# Tuning a minibinder against a Blepharisma cyclin

The target is a cyclin from *Blepharisma stoltei*.

Target sequence: MSSILEAVAFILENYSKYSSCSEENVRLFFEQAKIPSISMYDYLAYLNTYTHCSEHCYVLSLIYVERLISNFRKYIFDNISLHKLFLIGLVVAAKYSEDKYYKNSYYAKVGGIQVSDFNNLEKKFLMLLDFDLYISNEQYEHFTDTIKSTVRAIRRQNYKIMENAHINNELASVS

Starting minibinder: MIPEYAERLATYLAKTALDNPETKEEMIDFFDTALERFIRKYPDETKEKAKEIFTELFEKVLEKF

Modelled complex:
């Protein structure tokens, strides 16, 4: 779970940084959205603790969020923070795919959002997806493969950093 | 299958409507919009089955308002 959350956070953060190469849209996003006080990874770990959503729901939320950003980038970044967007996607995934889930008032409390705002965001989210919530095994496997590749890239980069630090420490101790 | 996907969506919307009360008119508009948008992607033969499933579940929700 923790490695998946790290990869999902990395992918989401790349969406805000490299979204269609438009600096104006990135600037509007930061100016109009509530900037959370925590990193994306820390936020996803917080959600994992309190929403009780499965790993499957995190993958589904990522797929839904990517689809919305791909099709409605300016509208999305003008109107909702990435943190709120992912939470809404996570809840939609849970309600669609899980046997048990909480009321919107609970999820709104977890996300620090008034329940009326949460309900309106859920409706907007569903409208922008055209209520197309089913994800084929092929699409799901594509995203899980992307997540696996992202986890390996993160681990490889961390290994290189640790290896270079070790080499530098050995060189310093010899001299 | 398409009928299963329609049933799952309708069940989600029905449970959400019961848990998060709105006016009857707002719920009717939302369910009608949901059905219309959902069926656009599917072949004509599966549209009629999806409409049947949606309508049946939706009418049960409306009776509780």
């Amino acid at each position: 779970m923790s490695s998946i959350l790290e990869a999902v956070a990395f992918i989401l953060e790349n969406y805000s940084k490299y979204s269609s190469c438009s600096e104006e849209n990135v600037r509007l996003f930061f100016e109009q959205a509530k900037i959370p006080s925590i990193s994306m990874y820390d936020y996803l770990a917080y959600l994992n603790t309190y929403t009780h959503c499965s790993e499957h729901c995190y993958v589904l939320s990522l797929i839904y969020v990517e689809r919305l950003i791909s099709n409605f980038r300016k509208y999305i970044f003008d109107n909702i923070s990435l943190h709120k967007l992912f939470l809404i996607g996570l809840v939609v995934a849970a309600k669609y795919s899980e046997d048990k889930y909480y009321k919107n008032s609970y999820y709104a409390k977890v996300g620090g959002i008034q329940v009326s705002d949460f309900n309106n965001l859920e409706k907007k989210f569903l409208m922008l997806l055209d209520f197309d919530l089913y994800i084929s095994n092929e699409q799901y496997e594509h995203f899980t493969d992307t997540i696996k590749s992202t986890v390996r890239a993160i681990r490889r980069q961390n290994y290189k950093i640790m290896e270079n630090a070790h080499i530098n420490n050995e060189l310093a101790s010899v001299s | 299958m398409i009928p299963e996907y329609a049933e799952r969506l309708a069940t989600y919307l029905a449970k959400t409507a019961l848990d998060n009360p709105e006016t009857k008119e707002e719920m009717i508009d939302f369910f009608d919009t949901a059905l219309e948008r959902f069926i656009r992607k599917y072949p004509d033969e599966t549209k009629e089955k999806a409409k049947e499933i949606f309508t049946e579940l939706f009418e049960k929700v409306l009776e509780k308002f």

Every structure and effect on binding described here is a computed prediction, presumably a reasonable guess, and none has been measured.

## The binder's loop and second helix

Trial 1 makes two swaps in the starting design, our first parent: N20Q and F38Y. The variant comes out behind in the prediction. In the binder's loop, Asn20 rests against target Asn104 and Asn119; the longer Gln20 hydrogen-bonds to Asn119 but leaves Asn104. In helix 2, Phe38 only grazes the target and Tyr38 finds no steady partner. The contacts don't single out either swap, and neither is kept.

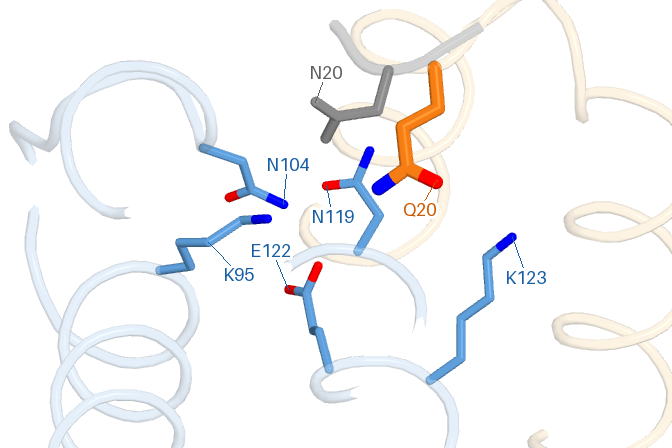
N20Q near target Asn104 and Asn119, with the old side chain in gray, the new one in orange and target residues in blue. In every panel, a dashed line is a polar contact in that particular model; a bond that most other predictions lack is treated as absent in the text.

Trial 2 pairs R37L with P43A, and predicted affinity is lower. Binder Arg37, in helix 2, forms a salt bridge with target Asp130, hydrogen-bonds to the backbone of Met127 and lies against Phe131. Leucine still touches Asp130 and Phe131 but can make neither polar link. Position 43 has no steady target contact either way, so R37L is the likelier cause.

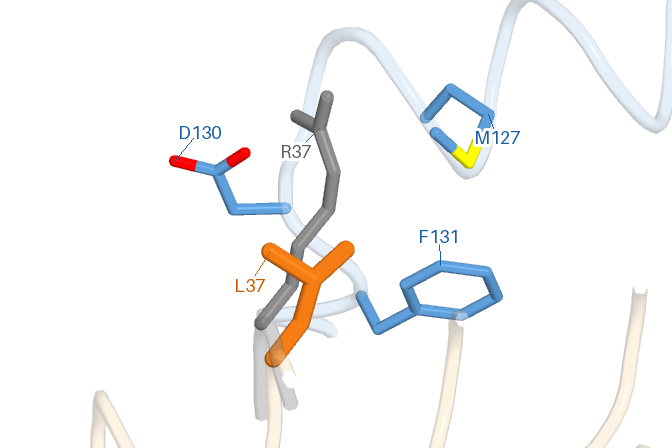
R37L beside target Met127, Asp130 and Phe131.

With E22D and A34P, trial 3 is expected to be a far weaker binder. In the parent, loop residue Glu22 pairs with target Lys123, and Ala34 sits against target Phe131. The variant cannot be placed reliably on the cyclin. Proline lacks the backbone NH that a helix needs, so it may disrupt helix 2.

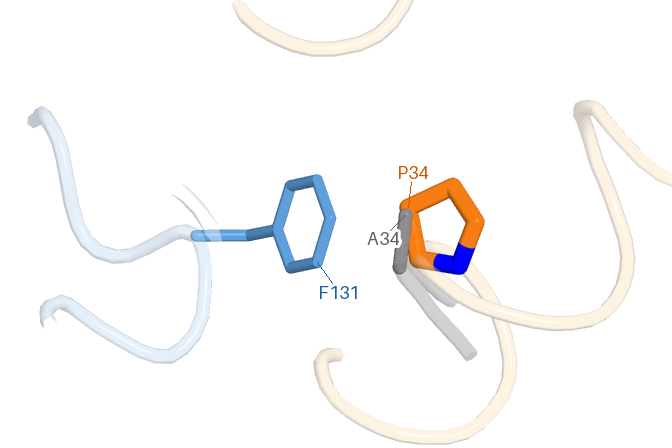
A34P next to target Phe131.

Trial 4 brings D19W and R37K, and the modelled interaction gets weaker. Lys37 preserves the salt bridge to target Asp130 but misses the backbone bond to Met127. At the end of helix 1, Asp19 leans on target Lys103, whereas the bulky Trp19 only skims the surface. The binder's nearby Asn20 and Glu22 also lose their contacts, suggesting a disturbed loop.

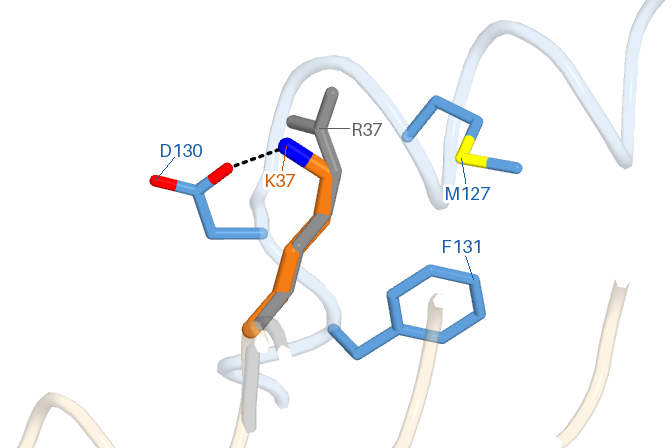
R37K with target Met127, Asp130 and Phe131.

## Helix 1 and the surface around target Lys95

Trial 5, Y12F with F30Y, falls behind the parent in the prediction. Binder Tyr12 nestles among target Val92, Lys95, Leu126 and Leu133 and hydrogen-bonds to Glu122. Phenylalanine keeps the ring contacts but has no hydroxyl for that bond. In helix 2, Phe30 spans target Lys123, Met127 and Phe131, while Tyr30 retains only Phe131. Either loss could matter.

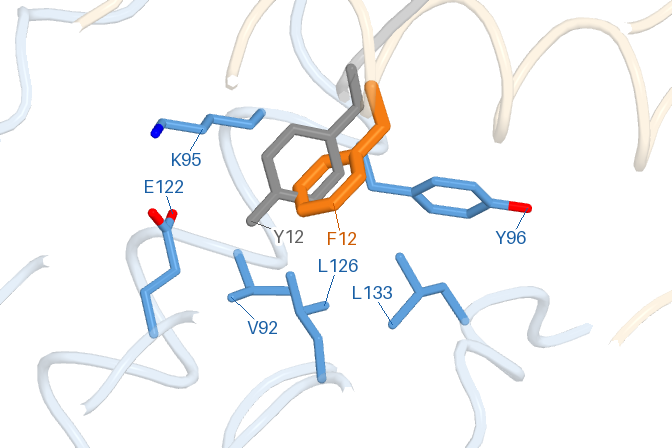
Y12F among target Val92, Lys95, Glu122 and Leu126.

Y12M and E22R follow in trial 6, giving lower predicted affinity. The flexible Met12 reaches target Lys95, Tyr96 and Leu126 but gives up Val92, Leu133 and the Glu122 bond. Arg22 reverses the charge facing target Lys123, and that salt bridge disappears.

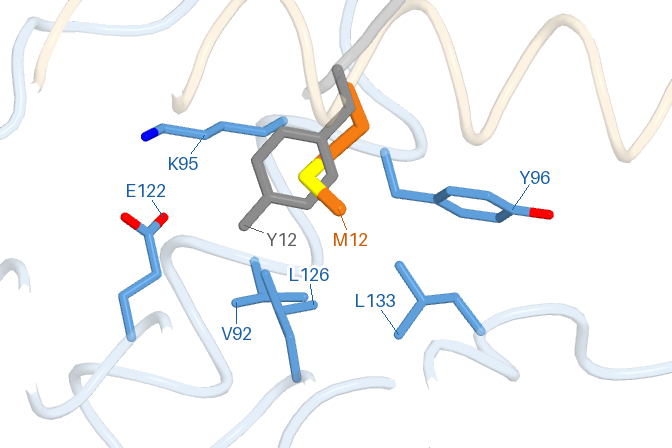
Y12M with target Lys95, Tyr96, Glu122 and Leu126.

Trial 7 combines K15Y and F38R and is expected to bind more weakly. Tyr15, like the lysine before it, merely brushes target Tyr101. Arg38 makes fuller contact with target Phe131 than Phe38 does, but binder Leu13 loses that ring, and the loop lets go of target Asn119 and Lys123. The cost may therefore be indirect.

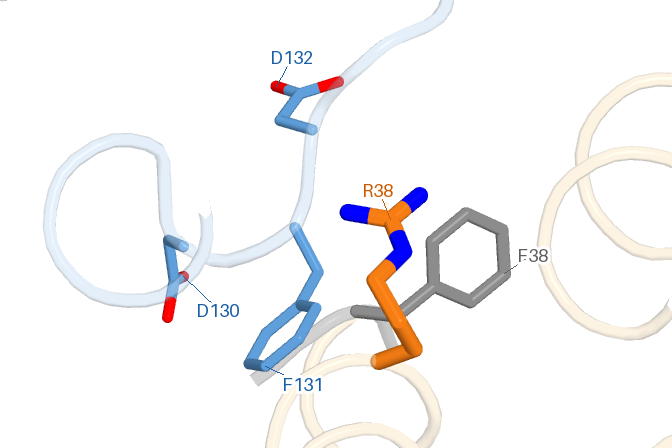
F38R near target Asp130, Phe131 and Asp132.

Trial 8 combines L9V and T16I and is expected to bind more strongly. Shrinking Leu9 to valine loosens its contact with target Phe131. Thr16 hydrogen-bonds to target Lys95, whereas the nonpolar Ile16 lies against Glu122. Binder Lys15 now bonds to the backbone of target Lys95 and rests on Tyr101. Helix 1 may be settling more snugly, though neither swap can take the credit alone. Both carry forward into the new parent.

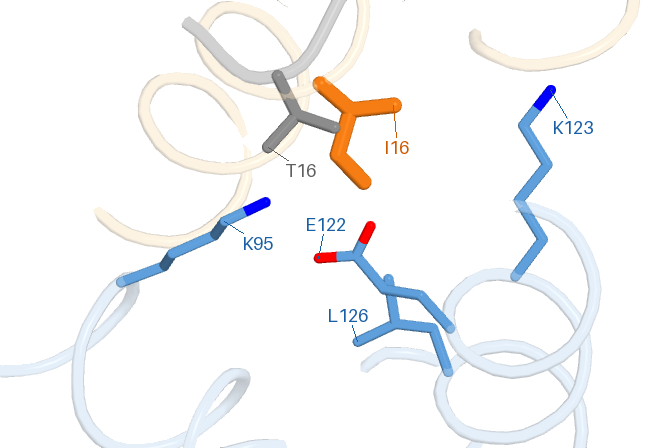
T16I among target Lys95, Glu122, Lys123 and Leu126.

## Both helices and the target's aromatic residues

In trial 9, Y12S and F38L make the modelled interaction much weaker. The small Ser12 touches only target Tyr96, abandoning the rest of tyrosine's pocket and the bond to Glu122. Leu38 still meets target Phe131, as Phe38 does in this parent, so the missing ring at position 12 is the more plausible cause.

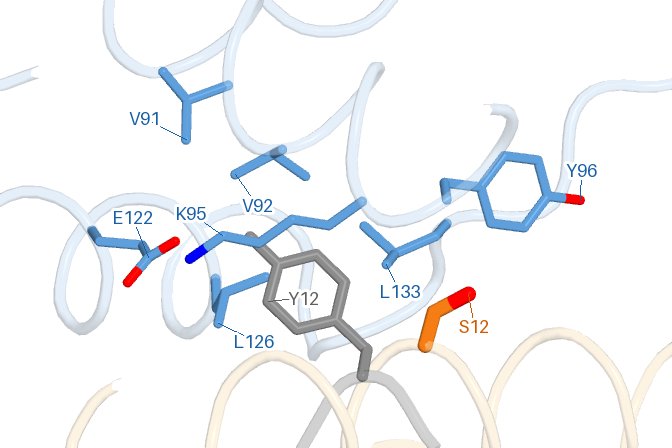
Y12S with target Val92, Tyr96, Glu122 and Leu133.

Trial 10 makes R37L and K41T, and predicted affinity is far lower. The parent's Arg37 and Lys41 form salt bridges with target Asp130 and Asp132, respectively. No dependable bound arrangement emerges for the variant, perhaps because both positive charges are taken from this acidic loop at once.

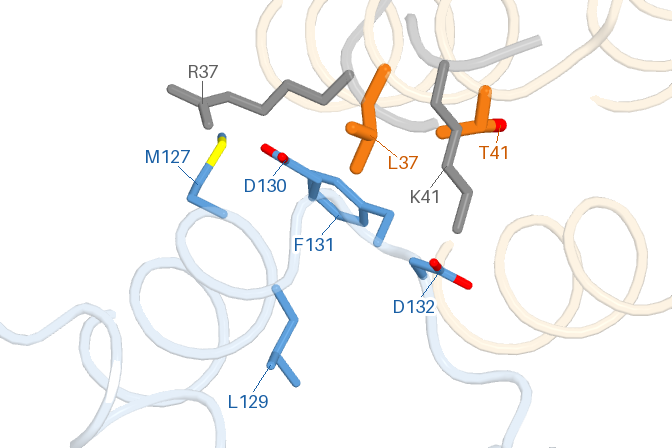
R37L and K41T laid onto the parent's pose, near target Asp130, Phe131 and Asp132.

Y5N and F38H put trial 11 behind in the prediction. Near the start of helix 1, Asn5 still touches target Tyr134 but lacks Tyr5's hydrogen bond to it. His38 trades phenylalanine's nonpolar contact with target Phe131 for a bond to its backbone. Both swaps offer less hydrophobic surface to aromatic partners, which may explain the decline.

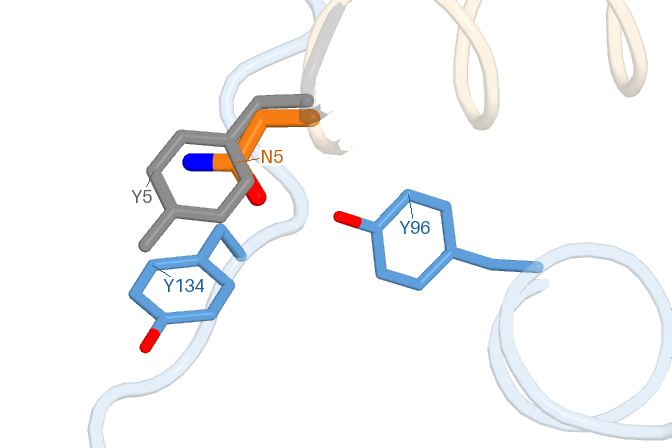
Y5N beside target Tyr96 and Tyr134.

Trial 12, carrying Y5I and R37F, is expected to be a much weaker binder. Ile5 stays against target Tyr134 without a hydrogen bond. Phe37 loses arginine's links to target Met127 and Phe131 and sits against Asp130 and Asp132, probably poor company for an uncharged, greasy ring.

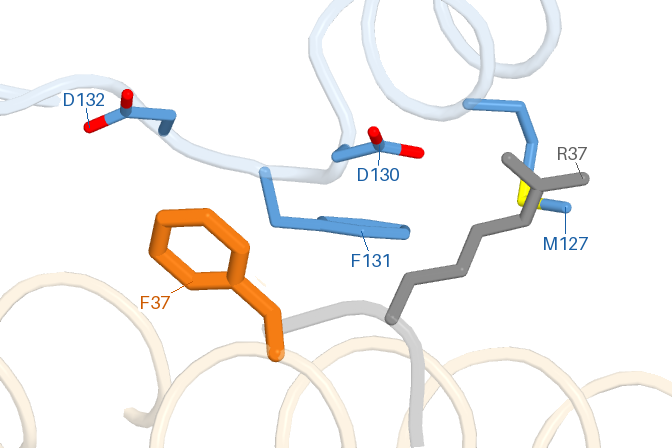
R37F with target Met127, Asp130, Phe131 and Asp132.

Trial 13 introduces Y12N and E22P and comes out far behind in the prediction. Its placement on the target is too uncertain to read contacts from. Asparagine presumably cannot fill the space of binder Tyr12, and proline has no charge to offer target Lys123.

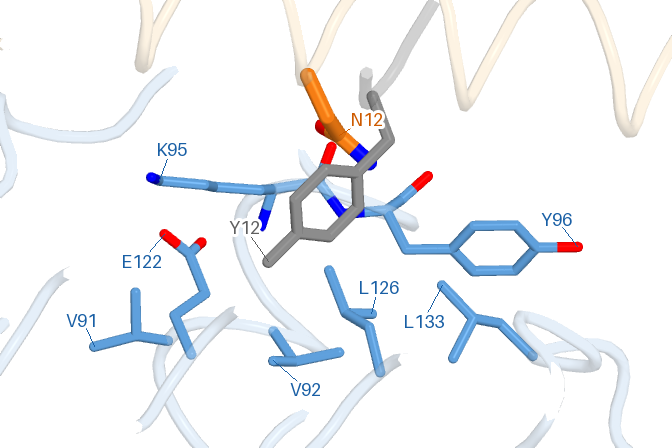
Y12N laid onto the parent's pose, among target Val92, Lys95, Glu122 and Leu126.

After A34G and F38V in trial 14, the modelled interaction gets far weaker. Both of the original side chains touch target Phe131; Val38 still does, but Gly34 hardly reaches it. That small change doesn't explain so large a drop. Glycine and valine both favor helices less than the residues they replace, so helix 2 may be less stable.

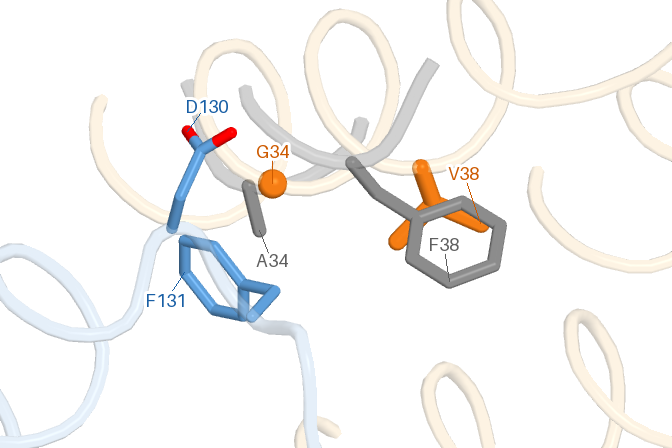
A34G and F38V next to target Asp130 and Phe131.

## The rim of the interface

Trial 15 makes K15E and N20F, and predicted affinity goes down. Glu15 cannot donate lysine's hydrogen bond to the backbone of target Lys95 and scarcely meets Tyr101. Phe20 lies against target Asn119 and Lys123 but sacrifices the hydrogen bond that this parent's Asn20 makes to Asn119. Binder Asp19 loses its contacts too, suggesting that this polar edge loosens.

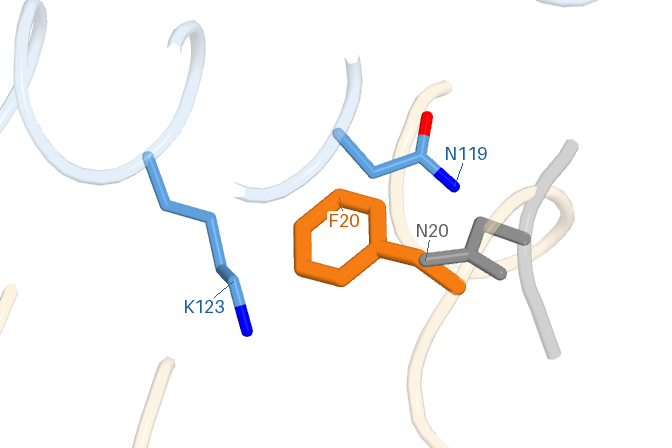
N20F beside target Asn119 and Lys123.

Trial 16 makes Y5R and N20Q, and predicted affinity goes up. Arg5 stays against target Tyr134, though without tyrosine's hydrogen bond. Gln20, one carbon longer than asparagine, still touches target Asn119 but now hydrogen-bonds to Glu122. That bond may help: it is absent in trial 1, where N20Q has a different parent and partner swap. Both swaps pass into the new parent.

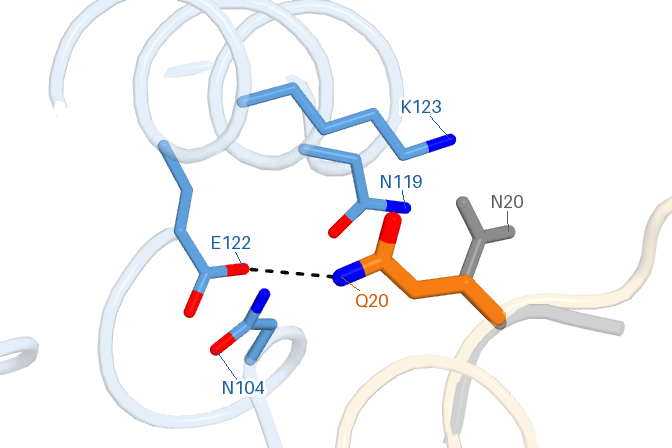
N20Q with target Asn104, Asn119, Glu122 and Lys123.

R5Y and E22D leave trial 17 about level in the prediction. Tyrosine touches target Tyr134 as arginine does, and the shorter Asp22 keeps the salt bridge to target Lys123. This hints that Gln20 matters more than Arg5 in trial 16, and that proline is the main problem in trial 3, though neither is tested alone.

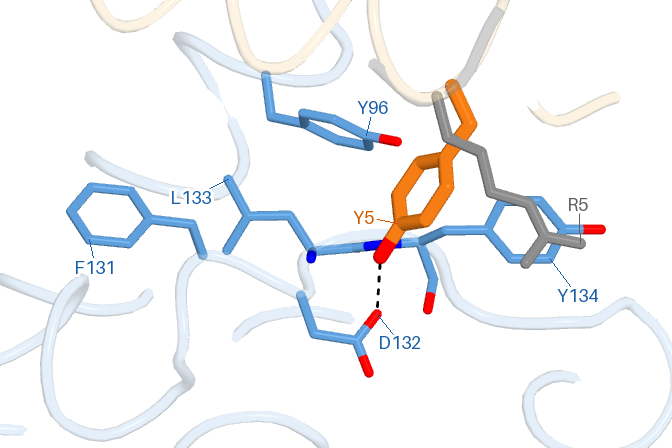
R5Y near target Tyr96 and Tyr134.

Trial 18 pairs R5M with R37L, and the modelled interaction is essentially unchanged. Met5 takes over the contact with target Tyr134. Leu37 loses arginine's polar links but touches target Met127, Asp130 and Phe131. In trial 2 it misses Met127, and in trial 10 binder Lys41 is replaced as well, so the cost of R37L seems to depend on its surroundings. The parent stays.

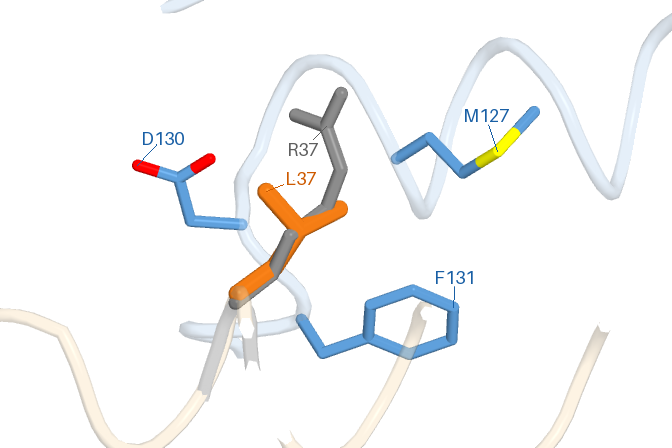
R37L against target Met127, Asp130 and Phe131.

## The whole interface

The best design comes from trial 16 and carries Y5R, L9V, T16I and N20Q. It comes out far ahead of the start in the prediction, with a confidently modelled interface.

Final sequence: MIPERAERVATYLAKIALDQPETKEEMIDFFDTALERFIRKYPDETKEKAKEIFTELFEKVLEKF

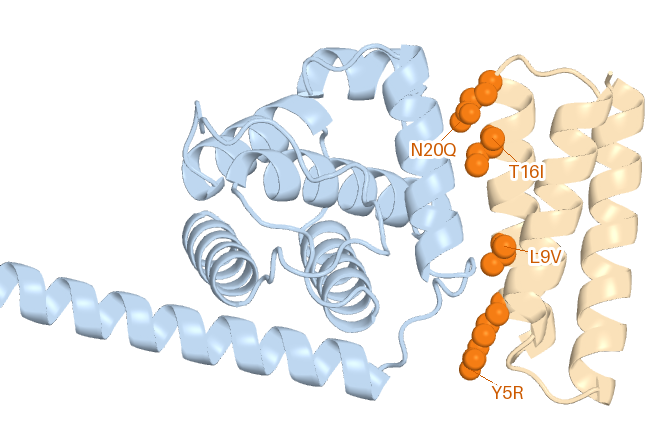
The final complex, with the target in pale blue, the binder in pale orange and side chains that differ from the start as orange spheres.

The predictions favor tyrosine at binder position 12, its ring among target Val92, Lys95, Tyr96, Leu126 and Leu133 and its hydroxyl bonded to Glu122. Every variant that replaces it falls behind, most sharply those with small polar residues. They also favor a nonpolar cradle for target Phe131 and Met127, built from binder Val9, Leu13, Phe30, Ala34 and Phe38.

Around that core, the preferred binder has Lys15 donating a hydrogen bond to the target backbone, Ile16 and Gln20 meeting target Glu122, and an acidic residue at 22 facing target Lys123. Positive charge suits the target's Asp130 and Asp132, with arginine the safest choice at binder position 37, although leucine is tolerated in one setting. Position 5 appears permissive, accepting arginine, tyrosine or methionine against target Tyr134.

Because the swaps come in pairs, the warnings are inferences. The predictions argue against proline or glycine at binder position 34, an aromatic ring at 37, and stripping the positive charges from 37 and 41 together.